# A Helical Minibinder on an Archaeal Mov34/MPN/PAD-1 Family Protein

The target is a Mov34/MPN/PAD-1 family protein from Nitrososphaeria, and the sequence shown may be one domain of it. Some members of this family are metal-dependent enzymes that remove ubiquitin from other proteins.

Target sequence: MSHLKIAIRVSQLIILNQTANLSNPYESCALLLGSKKENLFEIKEVIPMNNRDSSEVSFTMDEIELLKIYKYAESLNTSVVGIFHSHPSKPFPSETDKTFMEINPIPWLIKSTITEEMRCFIFSDSSRGKIDGIEEIEIVIVKD

The site combines greasy and charged surface. One target helix presents Glu63, Ile64, Leu66, Leu67, Tyr70, Lys71 and Glu74; another presents Thr96, Thr99, Phe100, Glu102 and Ile103. Around them lie strand residues Ile83, Trp108 and Phe123, and loop residues Arg52, Thr60, Met61, Val80, Asn104 and Pro105.

The binder is a helical minibinder of 88 residues, which meets this site mainly through its second, third and fourth helices.

Starting design: MEDKIEKPKKRIIRIIKRLIEVLKDDPDEQEFLKRLLDEVAEDDSDSLSMFLMIAYNIYRRSKDKLGGHAEEIQKELNKAFKLMRKSQ

The predicted pose of the binder on its target:
């Protein structure tokens, strides 16, 4: 059984919190570039994204910006290993989030701007006893 | 029997082409969809989920313009989502 974890450096956590705070009360997003080694997702870079259709209840990614970030990751021989999302509600995936999580089986880091709680979820193969296919994974804070 | 092992890329390309055909009266989406099609056709990387997410977002925001085609395209998107999950 895997015990998936995501490692976040203190400097990266600061960027994520700033991203959420600057967008509040609107939802925010960032892409997390890095790699996966065994059961550990490591973040090398946090790339905040604009929410072009500013919304307190949903986030719409700028598709042009998304394409540019994926090309940038390729140029560095890295990949998008996670997605950060802030909610002005509870730190759990929305139904829209779950739809995208099903085809993006990478960490989804979700912060509540109300409770300040940050949790991480991943869509995983549930053949080993997880019926909904989404599991919470551990966030490990690493000192720079 | 038929292509039970259809690659997600082929279906994503078909969906984008269908969106281009249906959204003829939206020149901004037309231009972006054609660029998206070129990007997905040349890509052999791990970016297929991103292309599917983009196509789905365009579908959602264009649903009123799709008219009677919306159900067809949603069914194709659902099939693409299932293929992507199996390829994980």
């Amino acid at each position: 059984m895997s015990h998936l974890k995501i490692a976040i450096r203190v400097s990266q956590l600061i960027i994520l919190n700033q991203t959420a705070n600057l967008s509040n009360p609107y939802e925010s997003c960032a892409l997390l570039l890095g790699s996966k080694k065994e059961n550990l997702f490591e973040i090398k870079e946090v790339i905040p994204m604009n929410n072009r259709d500013s919304s307190e209840v949903s986030f719409t990614m700028d598709e042009i910006e998304l394409l540019k970030i994926y090309k940038y990751a390729e140029s560095l021989n890295t990949s998008v290993v996670g997605i950060f999302h802030s909610h002005p509600s509870k730190p759990f995936p929305s139904e829209t989030d779950k739809t995208f999580m099903e085809i993006n089986p990478i960490p989804w880091l979700i912060k509540s701007t109300i409770t300040e709680e940050m949790r991480c979820f991943i869509f995983s193969d549930s053949s080993r006893g997880k019926i909904d296919g989404i599991e919470e994974i551990e966030i490990v804070i690493v000192k720079d | 029997m038929e292509d039970k092992i259809e690659k997600p890329k082929k279906r994503i390309i078909r969906i984008i082409k269908r969106l281009i055909e249906v959204l003829k009266d939206d020149p901004d989406e037309q231009e972006f969809l054609k660029r998206l099609l070129d990007e997905v056709a040349e890509d052999d990387s791990d970016s297929l989920s991103m292309f599917l997410m983009i196509a789905y977002n365009i579908y959602r925001r264009s649903k009123d313009k799709l008219g009677g085609h919306a159900e067809e395209i949603q069914k194709e998107l659902n099939k693409a989502f299932k293929l992507m999950r199996k390829s994980q």

Structures and binding outcomes alike are computed here, not measured. Each variant is compared with the current lead, which at the outset is the starting design.

1. The edit R60Y falls on helix 3 of the binder, where Arg60 makes only slight contact with the target's Thr96. With Tyr60 in place, the binder is predicted to bind the target less readily, and the starting design remains the current lead. The new side chain has no reliably modelled position, so the contacts do not explain the decline.

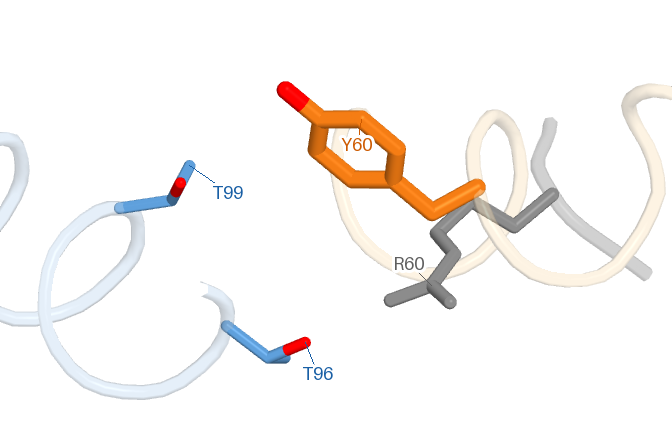
R60Y on the binder, with the old side chain in gray, the new one in orange, and the target's Thr96 and Thr99 in blue. These views use one predicted model apiece and draw its polar contacts as dashes; the discussion ignores those that don't recur across predictions.

2. The variant S49A + M53V changes two helix 3 residues. Ser49 touches the target's Ile103 and hydrogen-bonds to Asn104, while Met53 lies against Phe100. The predicted grip of this variant neither tightens nor loosens, and the current lead stays as it was. Ala49 still touches Ile103 and Asn104 without the hydrogen bond, and Val53 reaches both Phe100 and Ile103. Elsewhere, binder residues Asp43 and Ser45 gain hydrogen bonds to the target's Tyr70 as Met50 loses its contact there. These small gains and losses may offset one another.

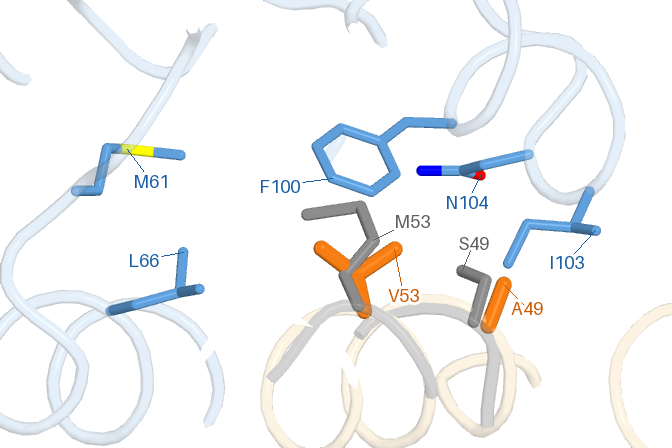
S49A and M53V on the binder, with the target's Met61, Leu66, Phe100, Ile103 and Asn104.

3. The variant I58L + F81V exchanges nonpolar residues for other nonpolar ones. Ile58, on helix 3, has no lasting contact with the target; Phe81, on helix 4, lies against the target's Thr99 and Ile103. Relative to the current lead, the pair makes the modelled interaction with the target stronger, and this variant becomes the current lead. Leu58 now touches Glu63, and its backbone hydrogen-bonds to that residue, while the smaller Val81 sits against Glu102. Because polarity hardly changes, the gain probably comes from fit, but the edits are not separated and neither can be credited alone.

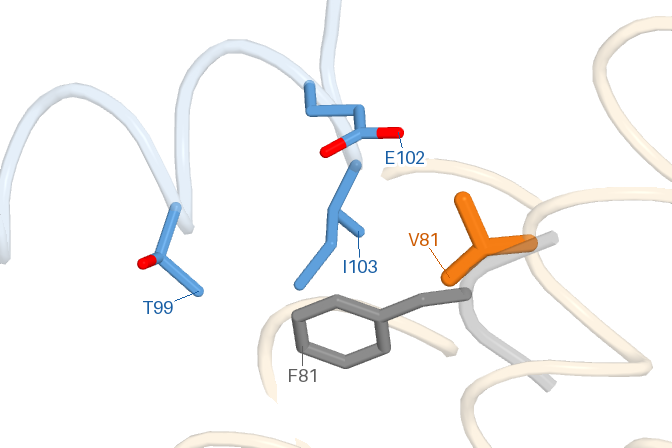
F81V on the binder, with the target's Thr99, Glu102 and Ile103.

4. The edit Y56I replaces an aromatic residue on helix 3. In the current lead, Tyr56 touches the target's Thr99 and Ile103. Following the edit, the target is expected to be bound as well as by the current lead, which is kept. Ile56 contacts Phe100 instead. One nonpolar contact seems to stand in for the others, which suggests that this position does not depend on an aromatic ring.

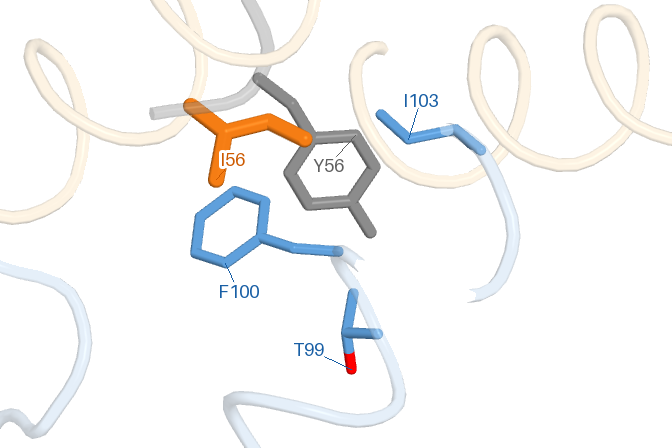
Y56I on the binder, with the target's Thr99, Phe100 and Ile103.

5. The variant R61F + R85M removes two positive charges. Arg61, on helix 3, forms a salt bridge with the target's Glu63, although it also lies close to the like-charged Arg52. Arg85, on helix 4, touches Phe123 and forms a salt bridge with Asp125. What happens to predicted binding with this variant is that it goes down, so the current lead is unchanged. Phe61 touches only Arg52, and Met85 rests on Glu102 and Phe123. The loss of both salt bridges is a likely reason, though the share due to each edit is unknown.

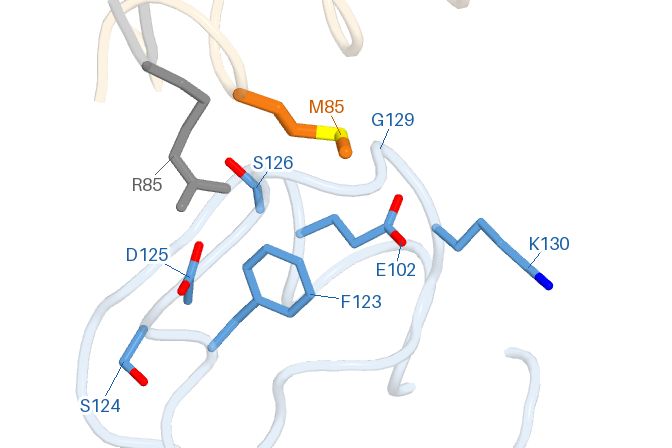
R85M on the binder, with the target's Glu102, Phe123, Ser124, Asp125, Ser126, Gly129 and Lys130.

6. The variant M53F + R85K enlarges one side chain and swaps one positive charge for another. Met53 touches the target's Met61, Ile83, Phe100 and Asn104; Arg85 contacts Phe123 and pairs with Asp125. So altered, the binder is predicted to bind the target as before, and the current lead holds. Phe53 keeps all of Met53's contacts and adds Leu66 and Trp108, whereas Lys85 touches Phe123 but no longer pairs with Asp125. A gain at one position may be masking a loss at the other, but this variant cannot settle the matter.

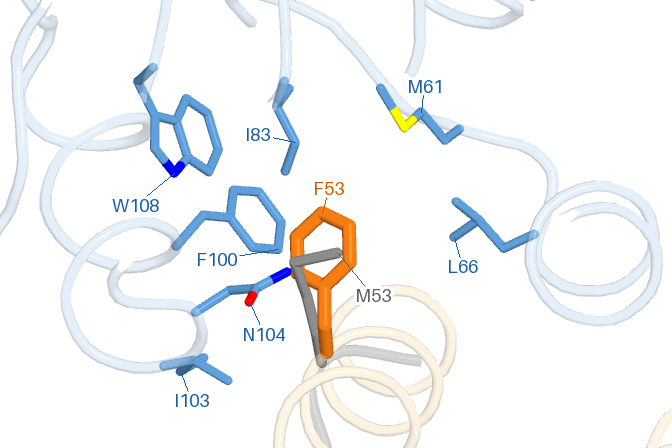
M53F on the binder, with the target's Met61, Leu66, Ile83, Phe100, Ile103, Asn104 and Trp108.

7. The variant E39F + S49W introduces two large aromatic residues. Glu39, on helix 2, forms a salt bridge with the target's Lys71 while lying near the like-charged Glu74; Ser49 touches Asn104. The predicted grip of this variant on the target loosens greatly, and the current lead stands. Neither new side chain can be placed with confidence. Losing the charge partner of Lys71 may contribute, as may the bulk of Trp49, but the two effects cannot be told apart.

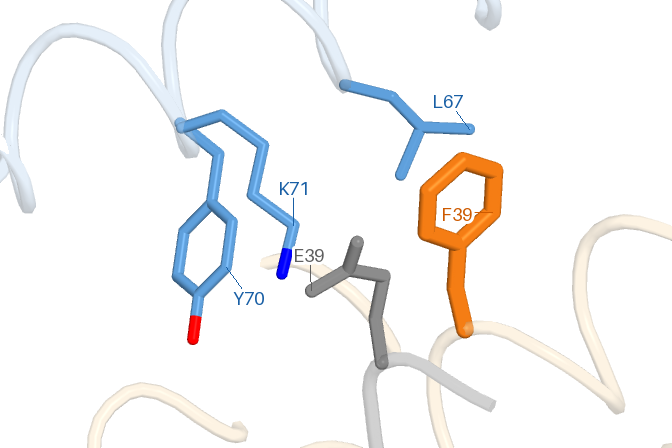
E39F on the binder, with the target's Leu67, Tyr70 and Lys71.

8. The edit R85E reverses the charge at position 85, where Arg85 touches the target's Phe123 and forms a salt bridge with Asp125. Relative to the current lead, it makes the modelled interaction weaker, and the lead is retained. Glu85 has only marginal contact with Glu102, Pro105 and Phe123. A negative side chain beside the acidic Glu102 and Asp125 is probably poorly suited to this corner, even though the binder's Met50 gains contacts with Leu66 and Tyr70.

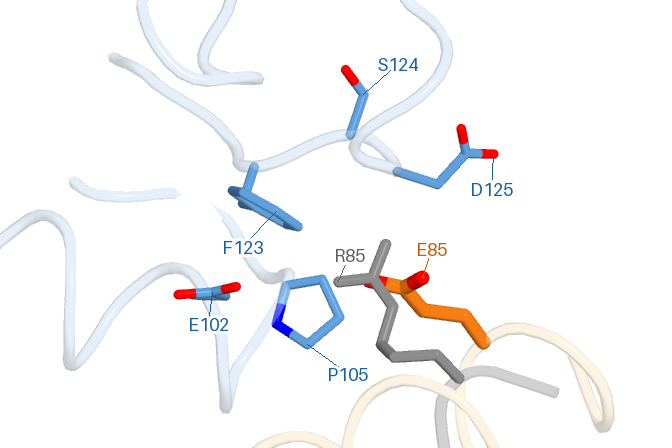
R85E on the binder, with the target's Glu102, Pro105, Phe123, Ser124 and Asp125.

9. The variant L36D + L58R puts charges in place of two leucines. Leu36, on helix 2, lightly touches the target's Leu67; Leu58 touches Glu63, to which its backbone hydrogen-bonds. Following these edits, the target is expected to be bound worse than by the current lead, which therefore stays. Arg58 gains a salt bridge with Glu63, but Asp36 has no lasting contact, and the binder's Phe32 loses its contacts with Glu63, Ile64 and Leu67. The likely reason is that one new charge pair does not repay the lost nonpolar contact.

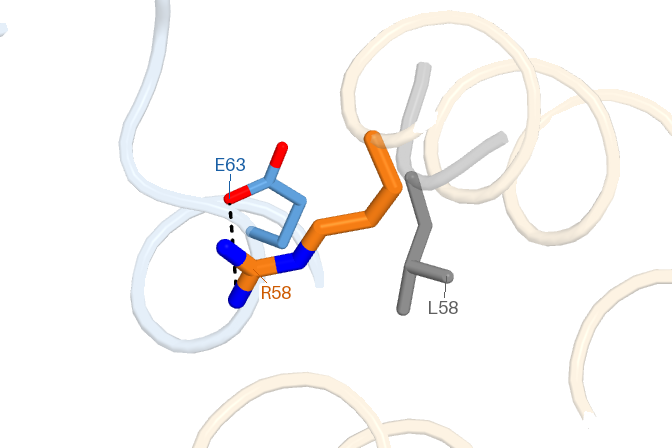
L58R on the binder, with the target's Glu63.

10. The edit N57A shortens a polar side chain on helix 3. Asn57 touches the target's Glu63 and Phe100, and its side chain hydrogen-bonds to the backbone of Met61. What happens to predicted binding with this edit is that it goes up by a large margin, and N57A joins the current lead. Ala57 gives up the hydrogen bond but keeps both other contacts, while Met50 newly touches Leu66 and Tyr70. A small nonpolar residue may simply suit the space beside Phe100 better, although the contacts alone do not account for so large a gain.

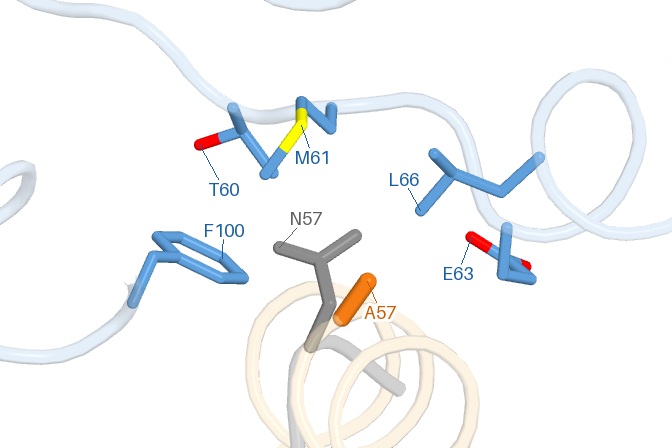
N57A on the binder, with the target's Thr60, Met61, Glu63, Leu66 and Phe100.

11. The variant P8T + M53V joins a helix 1 edit to one at the interface. Pro8 has no lasting contact with the target, whereas Met53 touches Met61, Ile83, Phe100 and Asn104. Carrying both edits, the binder is predicted to bind the target less readily, and the current lead is unchanged. Thr8 also stays clear of the target. Val53 reaches Phe100, Ile103 and Asn104 but loses Met61 and Ile83, so its smaller size may leave part of the site unfilled; an effect of P8T cannot be excluded.

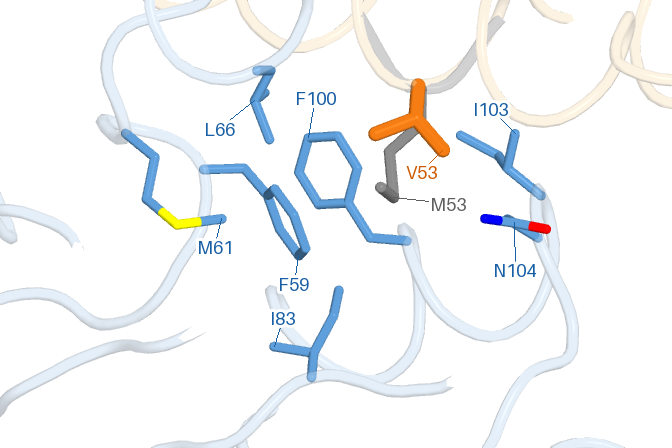
M53V on the binder, with the target's Phe59, Met61, Leu66, Ile83, Phe100, Ile103 and Asn104.

12. The edit M53F is made alone, again replacing a Met53 that touches the target's Met61, Ile83, Phe100 and Asn104. The predicted grip of this variant on the target tightens, and it becomes the current lead. Phe53 keeps those four contacts and adds Leu66 and Trp108, although Met50 gives up Leu66 and Tyr70. The larger aromatic side chain probably fills this nonpolar pocket more fully.

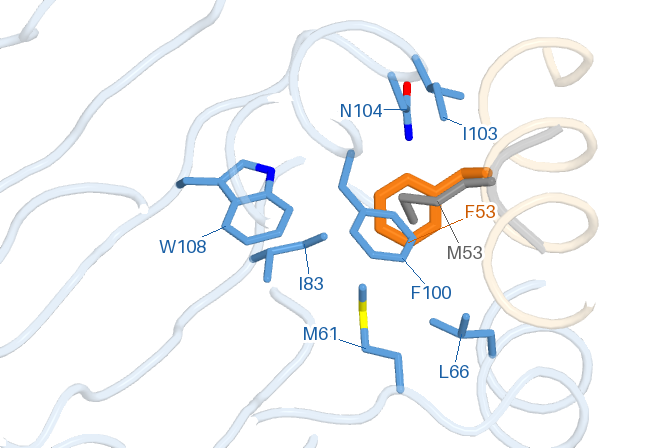
M53F on the binder, with the target's Met61, Leu66, Ile83, Phe100, Ile103, Asn104 and Trp108.

13. The variant R35E + E42K exchanges opposite charges on helix 2. Arg35 lightly touches the target's Leu67, and Glu42 has no lasting contact. Relative to the current lead, the pair makes the modelled interaction neither stronger nor weaker, so the lead is kept. Glu35 touches Leu67 and forms a salt bridge with Lys71, while Lys42 remains without contact. Lys71 already pairs with the binder's Glu39, which may be why a second acid adds little.

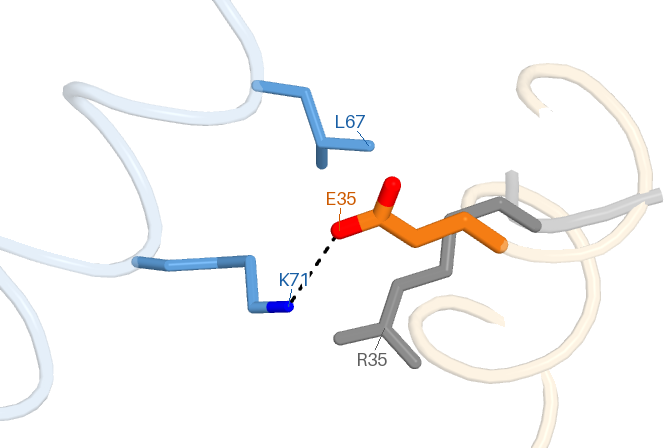
R35E on the binder, with the target's Leu67 and Lys71.

14. The edit S49A removes a hydroxyl group from helix 3, where Ser49 touches the target's Asn104. Following it, the target is expected to be bound as well as by the current lead, which stays in place. Ala49 maintains the contact with Asn104, so the hydroxyl group appears to matter little here.

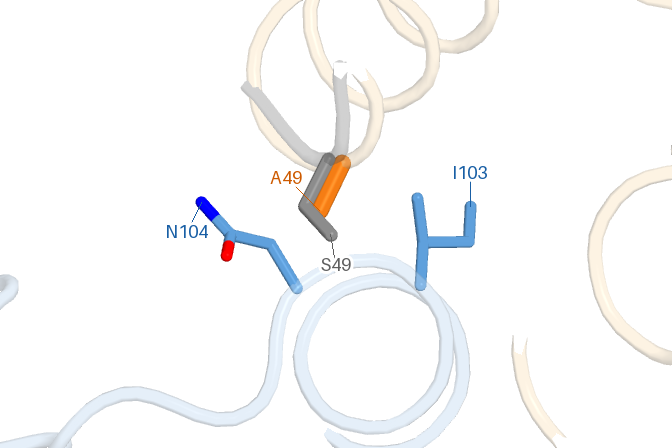
S49A on the binder, with the target's Ile103 and Asn104.

15. The edit R85A cuts back the helix 4 residue that, in the current lead, touches the target's Pro105 and hydrogen-bonds through its side chain to the backbone of Glu102. What happens to predicted binding with this edit is that it goes down sharply, and the current lead remains. Ala85 touches only Phe123. It offers neither positive charge nor hydrogen-bonding side chain, a likely reason for the loss; contacts also disappear elsewhere, including that between the binder's Phe53 and Trp108.

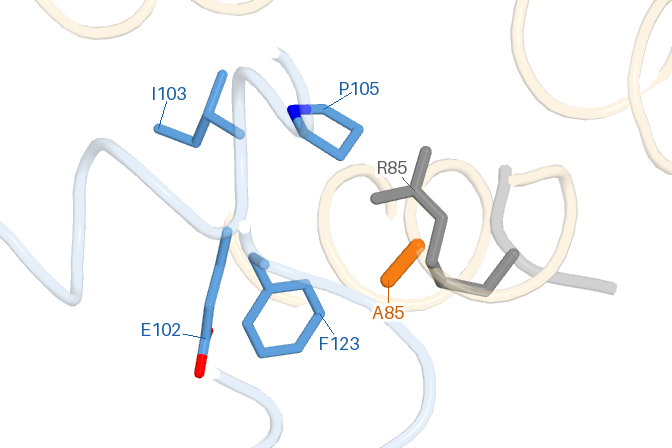
R85A on the binder, with the target's Glu102, Ile103, Pro105 and Phe123.

16. The edit K79D reverses a charge on helix 4, at a position where Lys79 has no lasting contact with the target. With Asp79 in place, the binder is predicted to bind the target as before, and the current lead is not replaced. Asp79 makes no lasting contact either, which fits the unchanged outcome.

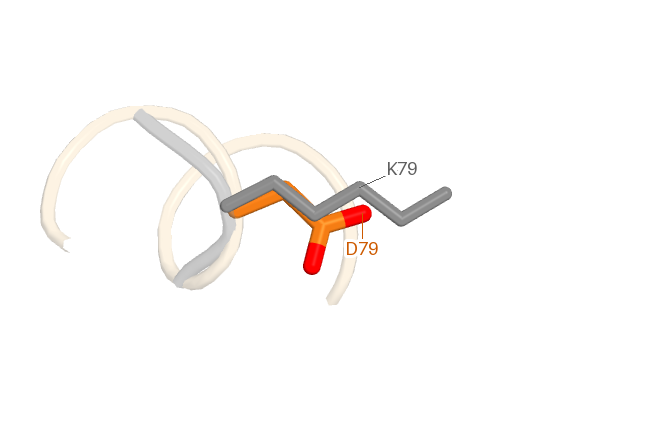
K79D on the binder, with no target residue close enough to be drawn.

The overall best is thus the starting design carrying I58L + F81V + N57A + M53F, and its predicted binding is far better than that of the start.

Final design: MEDKIEKPKKRIIRIIKRLIEVLKDDPDEQEFLKRLLDEVAEDDSDSLSMFLFIAYALYRRSKDKLGGHAEEIQKELNKAVKLMRKSQ

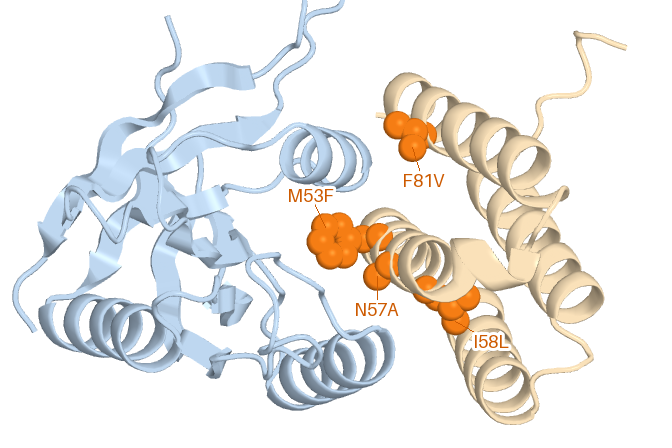
The whole final complex, with the target in pale blue, the binder in pale orange, and the side chains that differ from the start as orange spheres.

What this target wants, according to the predictions, is a nonpolar centre with well-placed charges around it. Position 53 carries much of that centre: phenylalanine is favored among Met61, Leu66, Ile83, Phe100 and Trp108, while valine is never better than methionine. Beside it, position 57 favors small, nonpolar alanine over asparagine. Position 56 tolerates either tyrosine or isoleucine. Leucine at 58 and valine at 81 are favored as a pair, with their separate merits unknown.

At the rim, position 85 favors arginine, near the acidic Glu102 and Asp125. Alanine and glutamate are each predicted to weaken binding there; lysine was tested only alongside M53F, and methionine only alongside R61F. Keeping Glu39 opposite Lys71 and Arg61 opposite Glu63 is sensible, though the evidence for both comes from paired edits. Position 49 accepts serine or alanine, and tryptophan there is a risk, seen only together with E39F. The predictions also advise against tyrosine at 60, and against placing charges at 36 and 58 together. Changes at positions without target contact, such as 79, offer little to gain.